The starting design is a nanobody (VHH) modelled against an HPF/RaiA family ribosome-associated protein from a Planctomycetaceae bacterium. Every structure and effect described here is a prediction, with no binding measurements behind it.

Target: MNISINASPDIRRGGFQEFVVERMRRTLSRFADRIIRVDVTVTDENGARGGIDKLCRVTVVMPGLRQVTTSGMNENPLVAAGQAADRARRMVLTRLKRPKALRVRQRNNIATPSESHADDALTA

Starting design: QVQLQESGGGLVQPGGSLRLSCAASGRTFSDSLMSWFRQAPGKEREFVAVAGWDPGDVFYADSVQGRFTVSRDDAKNTVYLQMNSLKPEDTAVYYCAILEYLPGGKLTEYWGQGTQVTVSS

Structure prediction before any mutation:
Amino acid sequence: MNISINASPDIRRGGFQEFVVERMRRTLSRFADRIIRVDVTVTDENGARGGIDKLCRVTVVMPGLRQVTTSGMNENPLVAAGQAADRARRMVLTRLKRPKALRVRQRNNIATPSESHADDALTA
Amino acid sequence: QVQLQESGGGLVQPGGSLRLSCAASGRTFSDSLMSWFRQAPGKEREFVAVAGWDPGDVFYADSVQGRFTVSRDDAKNTVYLQMNSLKPEDTAVYYCAILEYLPGGKLTEYWGQGTQVTVSS
């Protein structure tokens, strides 16, 4: 399971990057053999000011499944990252327990079940 | 002015132990990450350990997992690195770093000057 973070250069220093990456690794560790990659993006959302302006977005890529994308927002970027990680864990668990069966169990209703994802709507 | 002072480095035999300390002055850091990094001669600086403010949020590089323990004493504004079962490859200058969130959304980074750890027979 590869984890990458996309953030400003000063976040790559001081332990922030390592903390976020390793917390994400711990949070998703039980699914590690089912995950190809986790992409983490941390941005400062100054335009939506109300004191909650850090956005952490997490994308989890899994073989044969539609990717999971979640986010967290807080004035403290570490709290935003924790929220995003917890939400990602819950959505990955849901995706694995309730596979895209709504998308895969049938693709047409005519005569035979054929594979294909006909609908890209994502519940998370 | 914020200053970080590392201490506890030195020469130790393989299998030995050292405890590094990093004391912060100038003010209290309550919503911060306290981290240890190291740099061996001719190599890039690498992550060793980080402590978040929640007691369970401690993380380690794979190379030190199970041998090193990071902890913090917020009353003393100090982060510690207990290093056990030391190996020659742990030889490096060890740096303490603090990353804090300031109100208004600014992340600010502070670094110490480093303390030498040498593991040799």

Numbering runs sequentially along each chain, not by an antibody scheme. The binder's CDR2 lies against a target helix bearing Phe19, Glu22, Arg23 and Arg26, while Leu33 in CDR1 meets the target's Phe19 and Leu78. Framework residues Phe37 and Phe47 rest on the target's Glu18, and CDR3 reaches the target's Ile11 to Phe16 and Glu75 to Pro77. Each mutant is made from, and compared with, the best design so far: the working design.

Would a mutant with Tyr101 to Phe and Pro103 to Arg, both in CDR3, bind better or worse than the starting design? Far better, by prediction, and it becomes the working design. Tyr101 hydrogen-bonded to the target's Glu75 backbone. Phe101 gives up that contact, keeps the target's Asn76 and Pro77, and adds Phe16 and Leu78, a hydrophobic patch that plausibly suits a ring without a hydroxyl. Arg103 only grazes the target's Glu75, where proline had no steady contact, and the binder's Gly104 gains a backbone hydrogen bond to that glutamate. Neither substitution is tested alone.

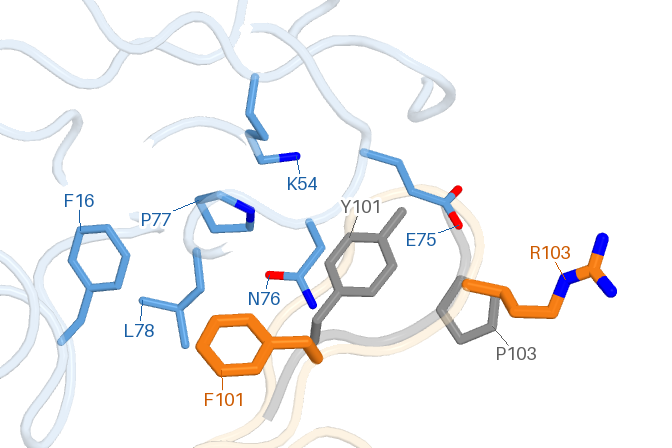
Tyr101 to Phe and Pro103 to Arg near the target's Phe16 and Glu75 to Leu78, with old side chains gray, new ones orange and target residues blue. In every panel, a dashed line is a polar contact in that particular model; the description keeps to bonds found in a majority of the models.

Would Leu33 to Val, Phe59 to Glu and Glu109 to Ala, one in each CDR, change binding? Yes, it is predicted to be far weaker, and the mutant has no reliable placement on the target. Phe59 lay across the target's Phe19, Glu22, Arg23 and Arg26, and Glu109 held Arg13 and the Gly14 backbone. Shortening Leu33, replacing a ring with an acid and removing a hydrogen-bonding group could each contribute.

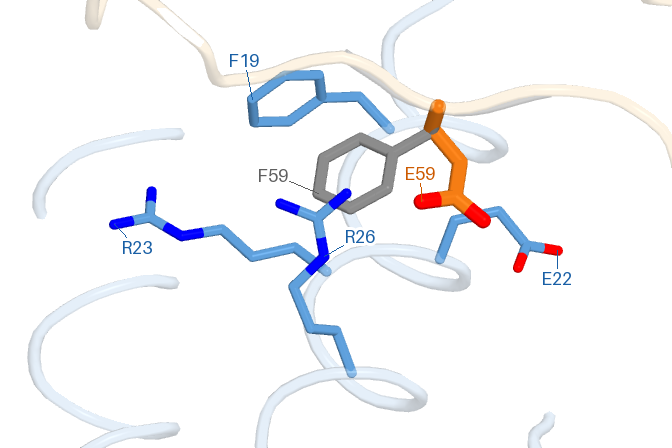
Phe59 to Glu, laid onto the working design's pose, beside the target's Phe19, Glu22, Arg23 and Arg26.

What happens when the binder carries Asp57 to Thr and Leu107 to His? Predicted binding deteriorates sharply, with no dependable pose. Asp57 in CDR2 rested on the target's Phe19, and Leu107 in CDR3 on Ile11 and Pro77. A polar histidine may suit that nonpolar pair poorly, and threonine removes a negative charge near the target's arginines.

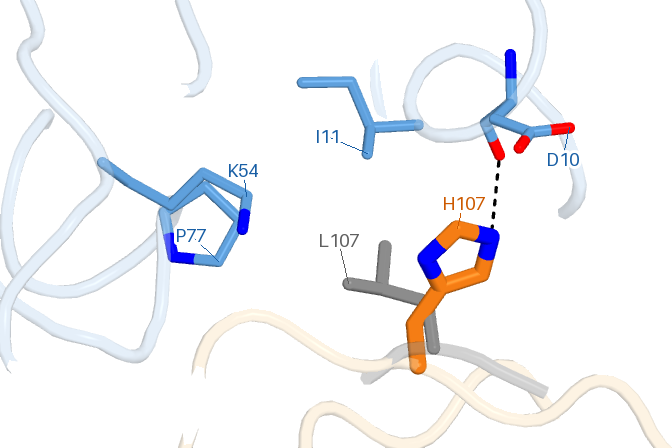
Leu107 to His with the target's Asp10, Ile11, Lys54 and Pro77.

Does combining Asp31 to Met, Phe101 to Asp and Gly104 to Tyr help or hurt? It hurts predicted binding badly. Asp101 retains only the target's Asn76, abandoning Phe16, Pro77 and Leu78, as might be expected of a small acid on a hydrophobic surface. Tyr104 loses glycine's backbone bond to the target's Glu75, and Met31 in CDR1, like the aspartate before it, hardly reaches the target.

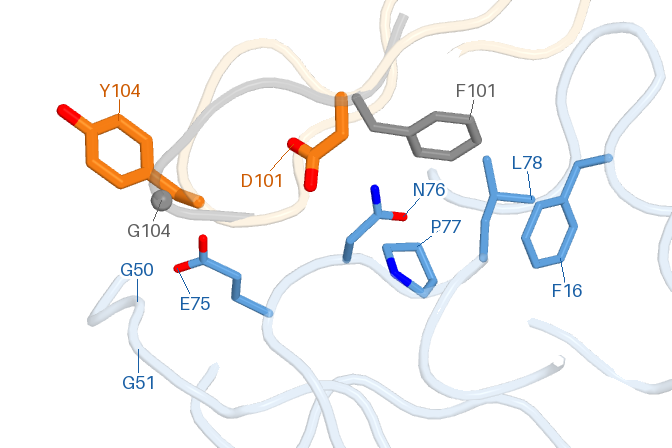
Phe101 to Asp and Gly104 to Tyr with the target's Phe16 and Glu75 to Leu78.

Would Asp31 to Glu, Leu33 to Phe and Phe59 to Leu make a better or worse binder? Far worse, by prediction, and no convincing pose emerges. Asp31 only brushed the target's Asn76, so suspicion falls on the two residues that covered the target's Phe19. Both remain hydrophobic, which suggests that shape matters too.

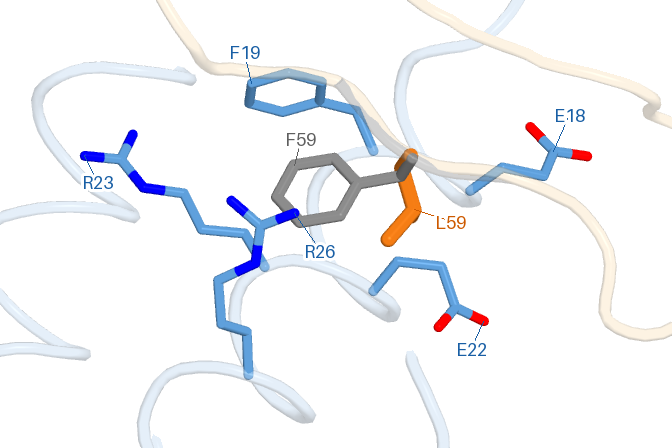
Phe59 to Leu, overlaid on the working design's pose, with the target's Glu18, Phe19, Glu22, Arg23 and Arg26.

Would Leu33 to Ala, Val58 to Asp and Glu109 to Ser leave binding any different? Yes, it is expected to be much weaker, and the complex cannot be modelled with confidence. Alanine probably falls short of the target's Phe19 and Leu78, and serine lacks glutamate's reach and charge beside Arg13. Val58 in CDR2 bonded to the target's Arg26 through its backbone, so aspartate's effect is harder to read.

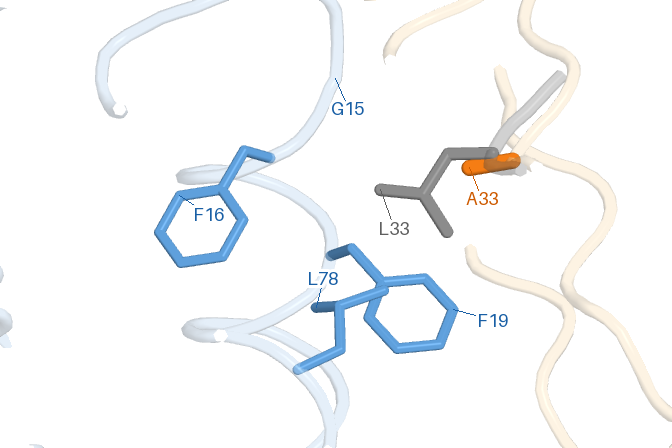
Leu33 to Ala, overlaid on the working design's pose, with the target's Gly15, Phe16, Phe19 and Leu78.

What happens with Leu33 to Glu and Gly104 to Val? Computed binding falls steeply, leaving the pose uncertain. Glutamate would put a charge against the target's nonpolar Phe19 and Leu78. Branched valine may also restrict the CDR3 backbone where glycine bonded to the target's Glu75.

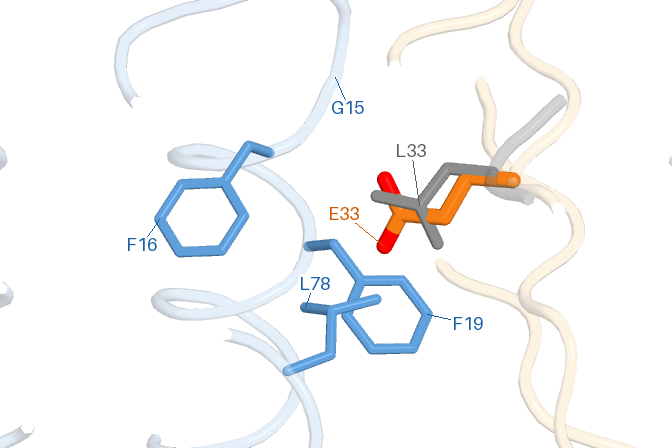
Leu33 to Glu, superposed on the working design's pose, near the target's Phe16, Phe19 and Leu78.

Does pairing Leu33 to Tyr with Asp57 to Tyr help or hurt? It hurts greatly in the prediction, which finds no trustworthy pose. Both original residues touched the target's Phe19, and two bulky rings may crowd it.

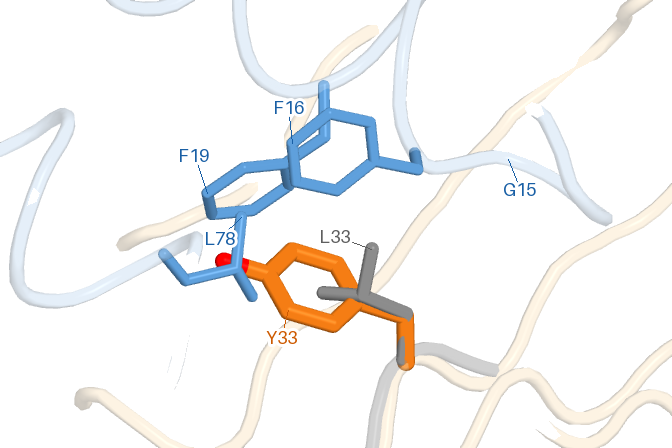
Leu33 to Tyr, laid onto the working design's pose, near the target's Phe16, Phe19 and Leu78.

Would Val58 to Ile, Leu99 to Tyr and Leu107 to Ala bind better or worse? Much worse, as modelled. Tyr99 in CDR3 keeps leucine's contacts with the target's Arg13 and Phe16, adds Gly14 and Ile11, and hydrogen-bonds to the Ile11 backbone. Ala107, however, lets go of the target's Ile11 and Pro77, and the binder's Gly104 loses its bond to Glu75. Ile58 keeps its backbone bond to the target's Arg26. The tyrosine's new contacts apparently cannot offset the disturbance around it.

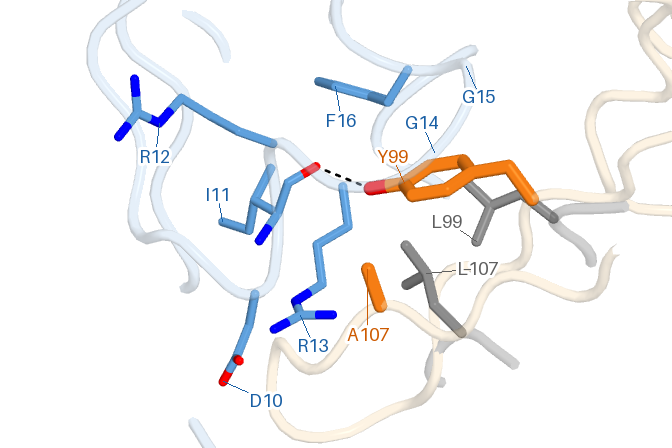
Leu99 to Tyr and Leu107 to Ala along the target's Asp10 to Phe16.

Would Leu33 to Asn and Gly105 to Lys alter binding? Yes, the prediction is far weaker binding, without a credible pose. Asparagine is close to leucine in size but polar, an unlikely match for the target's Phe19 and Leu78. Gly105 in CDR3 made a backbone bond to the target's Lys54, which could repel an incoming lysine.

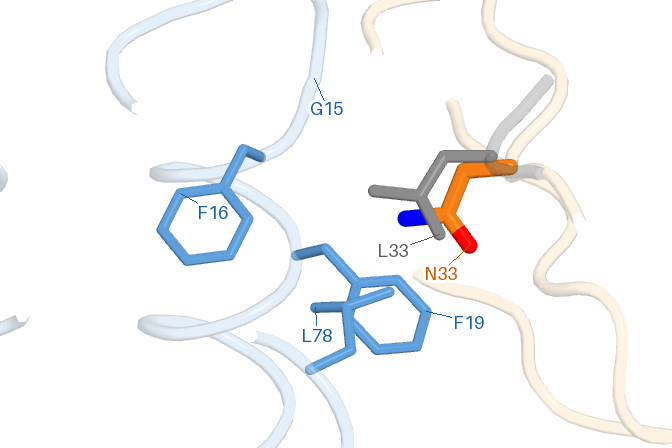
Leu33 to Asn, superposed on the working design's pose, with the target's Gly15, Phe16, Phe19 and Leu78.

What happens when CDR2 carries Gly56 to Glu and Phe59 to His? Predicted binding drops a long way. His59 touches the target's Glu18 and Glu22 but loses phenylalanine's packing on Phe19, Arg23 and Arg26, so a smaller, polar ring seems a poor stand-in. Glu56 only skims the target's Arg26, to which glycine made a backbone hydrogen bond.

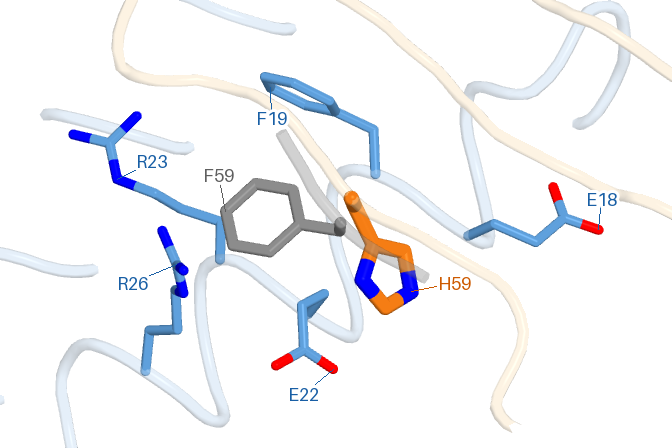
Phe59 to His beside the target's Glu18, Phe19, Glu22, Arg23 and Arg26.

Does the set Asp57 to Gly, Arg103 to Lys and Leu107 to Pro help or hurt? It hurts computed binding severely. Gly57 all but loses the target's Phe19, while Pro107 keeps Ile11 and trades Pro77 for Asp10. Lys103 is as marginal a contact as arginine was. The binder's Gly56 also releases the target's Arg26, and Phe101 comes off Asn76 and Leu78, suggesting that both loops are unsettled.

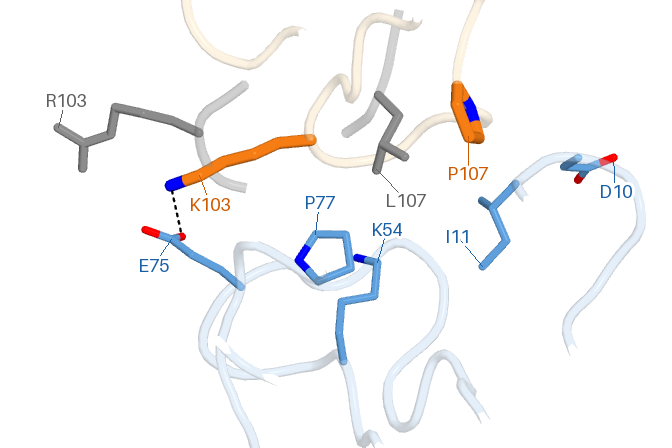
Leu107 to Pro and Arg103 to Lys with the target's Asp10, Ile11, Lys54, Glu75 and Pro77.

Would Trp53 to Pro and Gly56 to Asp, both in CDR2, bind better or worse? Better, by prediction, and this mutant becomes the working design. Pro53 gives up tryptophan's packing on the target's Leu78, but the binder's Leu33 gains Phe16, and Asp31 now hydrogen-bonds to Asn76. Asp56 preserves the backbone bond to the target's Arg26 and brings a complementary charge nearby. Charge alone is a doubtful explanation, since the mutant with glutamate here fared poorly, albeit with a different second substitution. Proline may instead help by setting the loop's shape.

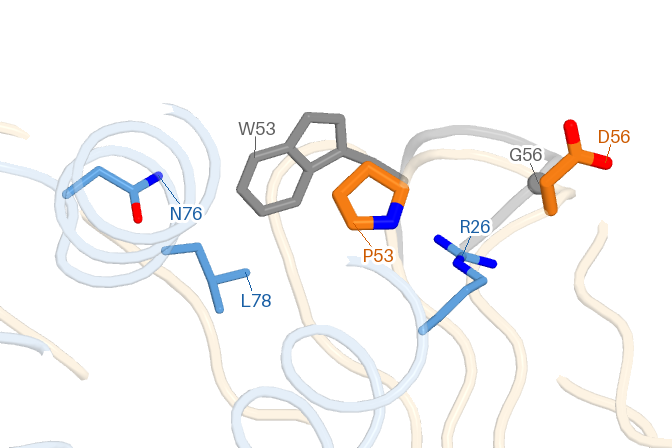
Gly56 to Asp and Trp53 to Pro with the target's Arg26, Asn76 and Leu78.

Would Asp31 to Asn and Val58 to Ile make any difference to binding? Essentially none is predicted, and the working design stays. Asn31 hydrogen-bonds to the target's Asn76 just as aspartate did, so that bond seems not to need a charge. Neither valine nor isoleucine at 58 makes steady contact with the target here.

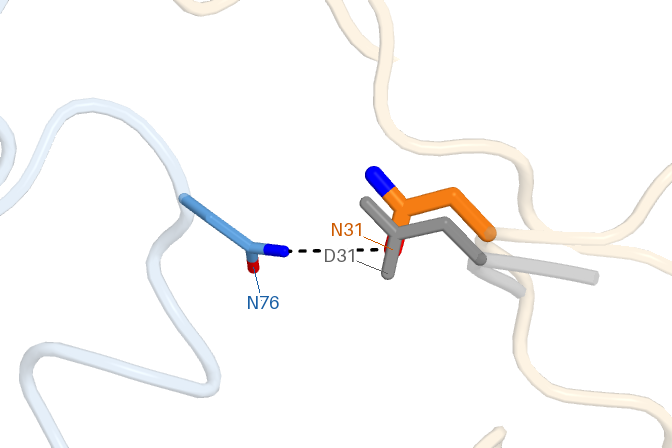
Asp31 to Asn beside the target's Asn76.

What happens with Gly52 to Ala, Val58 to Ile and Leu107 to Val? Predicted binding improves, and all three are carried forward. Ala52 in CDR2 settles its methyl group on the target's Phe19, which glycine scarcely reached. Val107 keeps the target's Ile11, drops Pro77 and adds a backbone hydrogen bond to Arg13. The binder's Ser35 gains a bond to the target's Gly14 backbone, while Gly104 loses its bond to Glu75. Ile58 still makes no steady contact, so the other two substitutions are the likelier contributors.

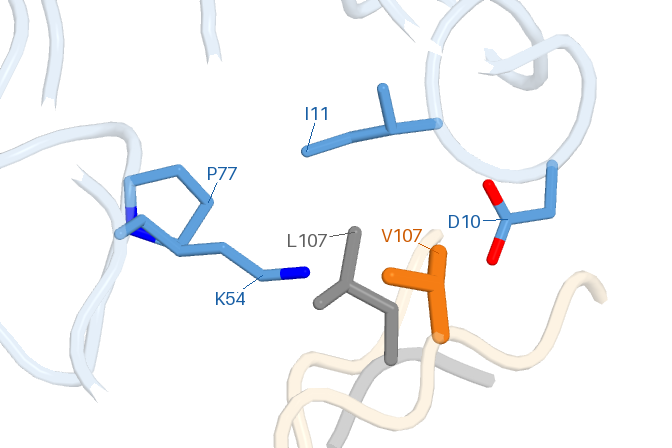
Leu107 to Val with the target's Asp10, Ile11, Lys54 and Pro77.

This mutant is the best design overall, with a confidently modelled interface and far better predicted binding than the start. It carries Gly52 to Ala, Trp53 to Pro, Gly56 to Asp, Val58 to Ile, Tyr101 to Phe, Pro103 to Arg and Leu107 to Val.

Final design: QVQLQESGGGLVQPGGSLRLSCAASGRTFSDSLMSWFRQAPGKEREFVAVAAPDPDDIFYADSVQGRFTVSRDDAKNTVYLQMNSLKPEDTAVYYCAILEFLRGGKVTEYWGQGTQVTVSS

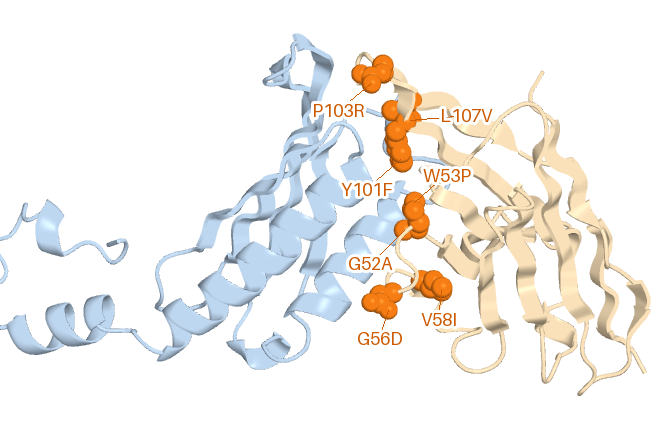
The whole final complex, with the target pale blue, the binder pale orange and side chains that differ from the start as orange spheres.

The predictions favor well-fitted hydrophobic cover for the target's Phe16, Phe19 and Leu78, supplied by the binder's Leu33, Ala52, Phe59, Leu99 and Phe101, with a modest aliphatic residue such as Val107 against Ile11. Around this core they favor acids facing the target's arginines: in the final model, Asp57 forms salt bridges with Arg23 and Arg26, Asp56 bonds to Arg26 through its backbone, and Glu109 pairs with Arg13. Position 31 accepts aspartate or asparagine, and position 58 valine or isoleucine.

The predictions argue against polar or charged residues on the hydrophobic patch, resizing Leu33 or Phe59, removing the acids at 57 and 109, and adding bulk at Gly104 or Gly105. Because substitutions were always tried in combination, these preferences are inferred from patterns across mutants.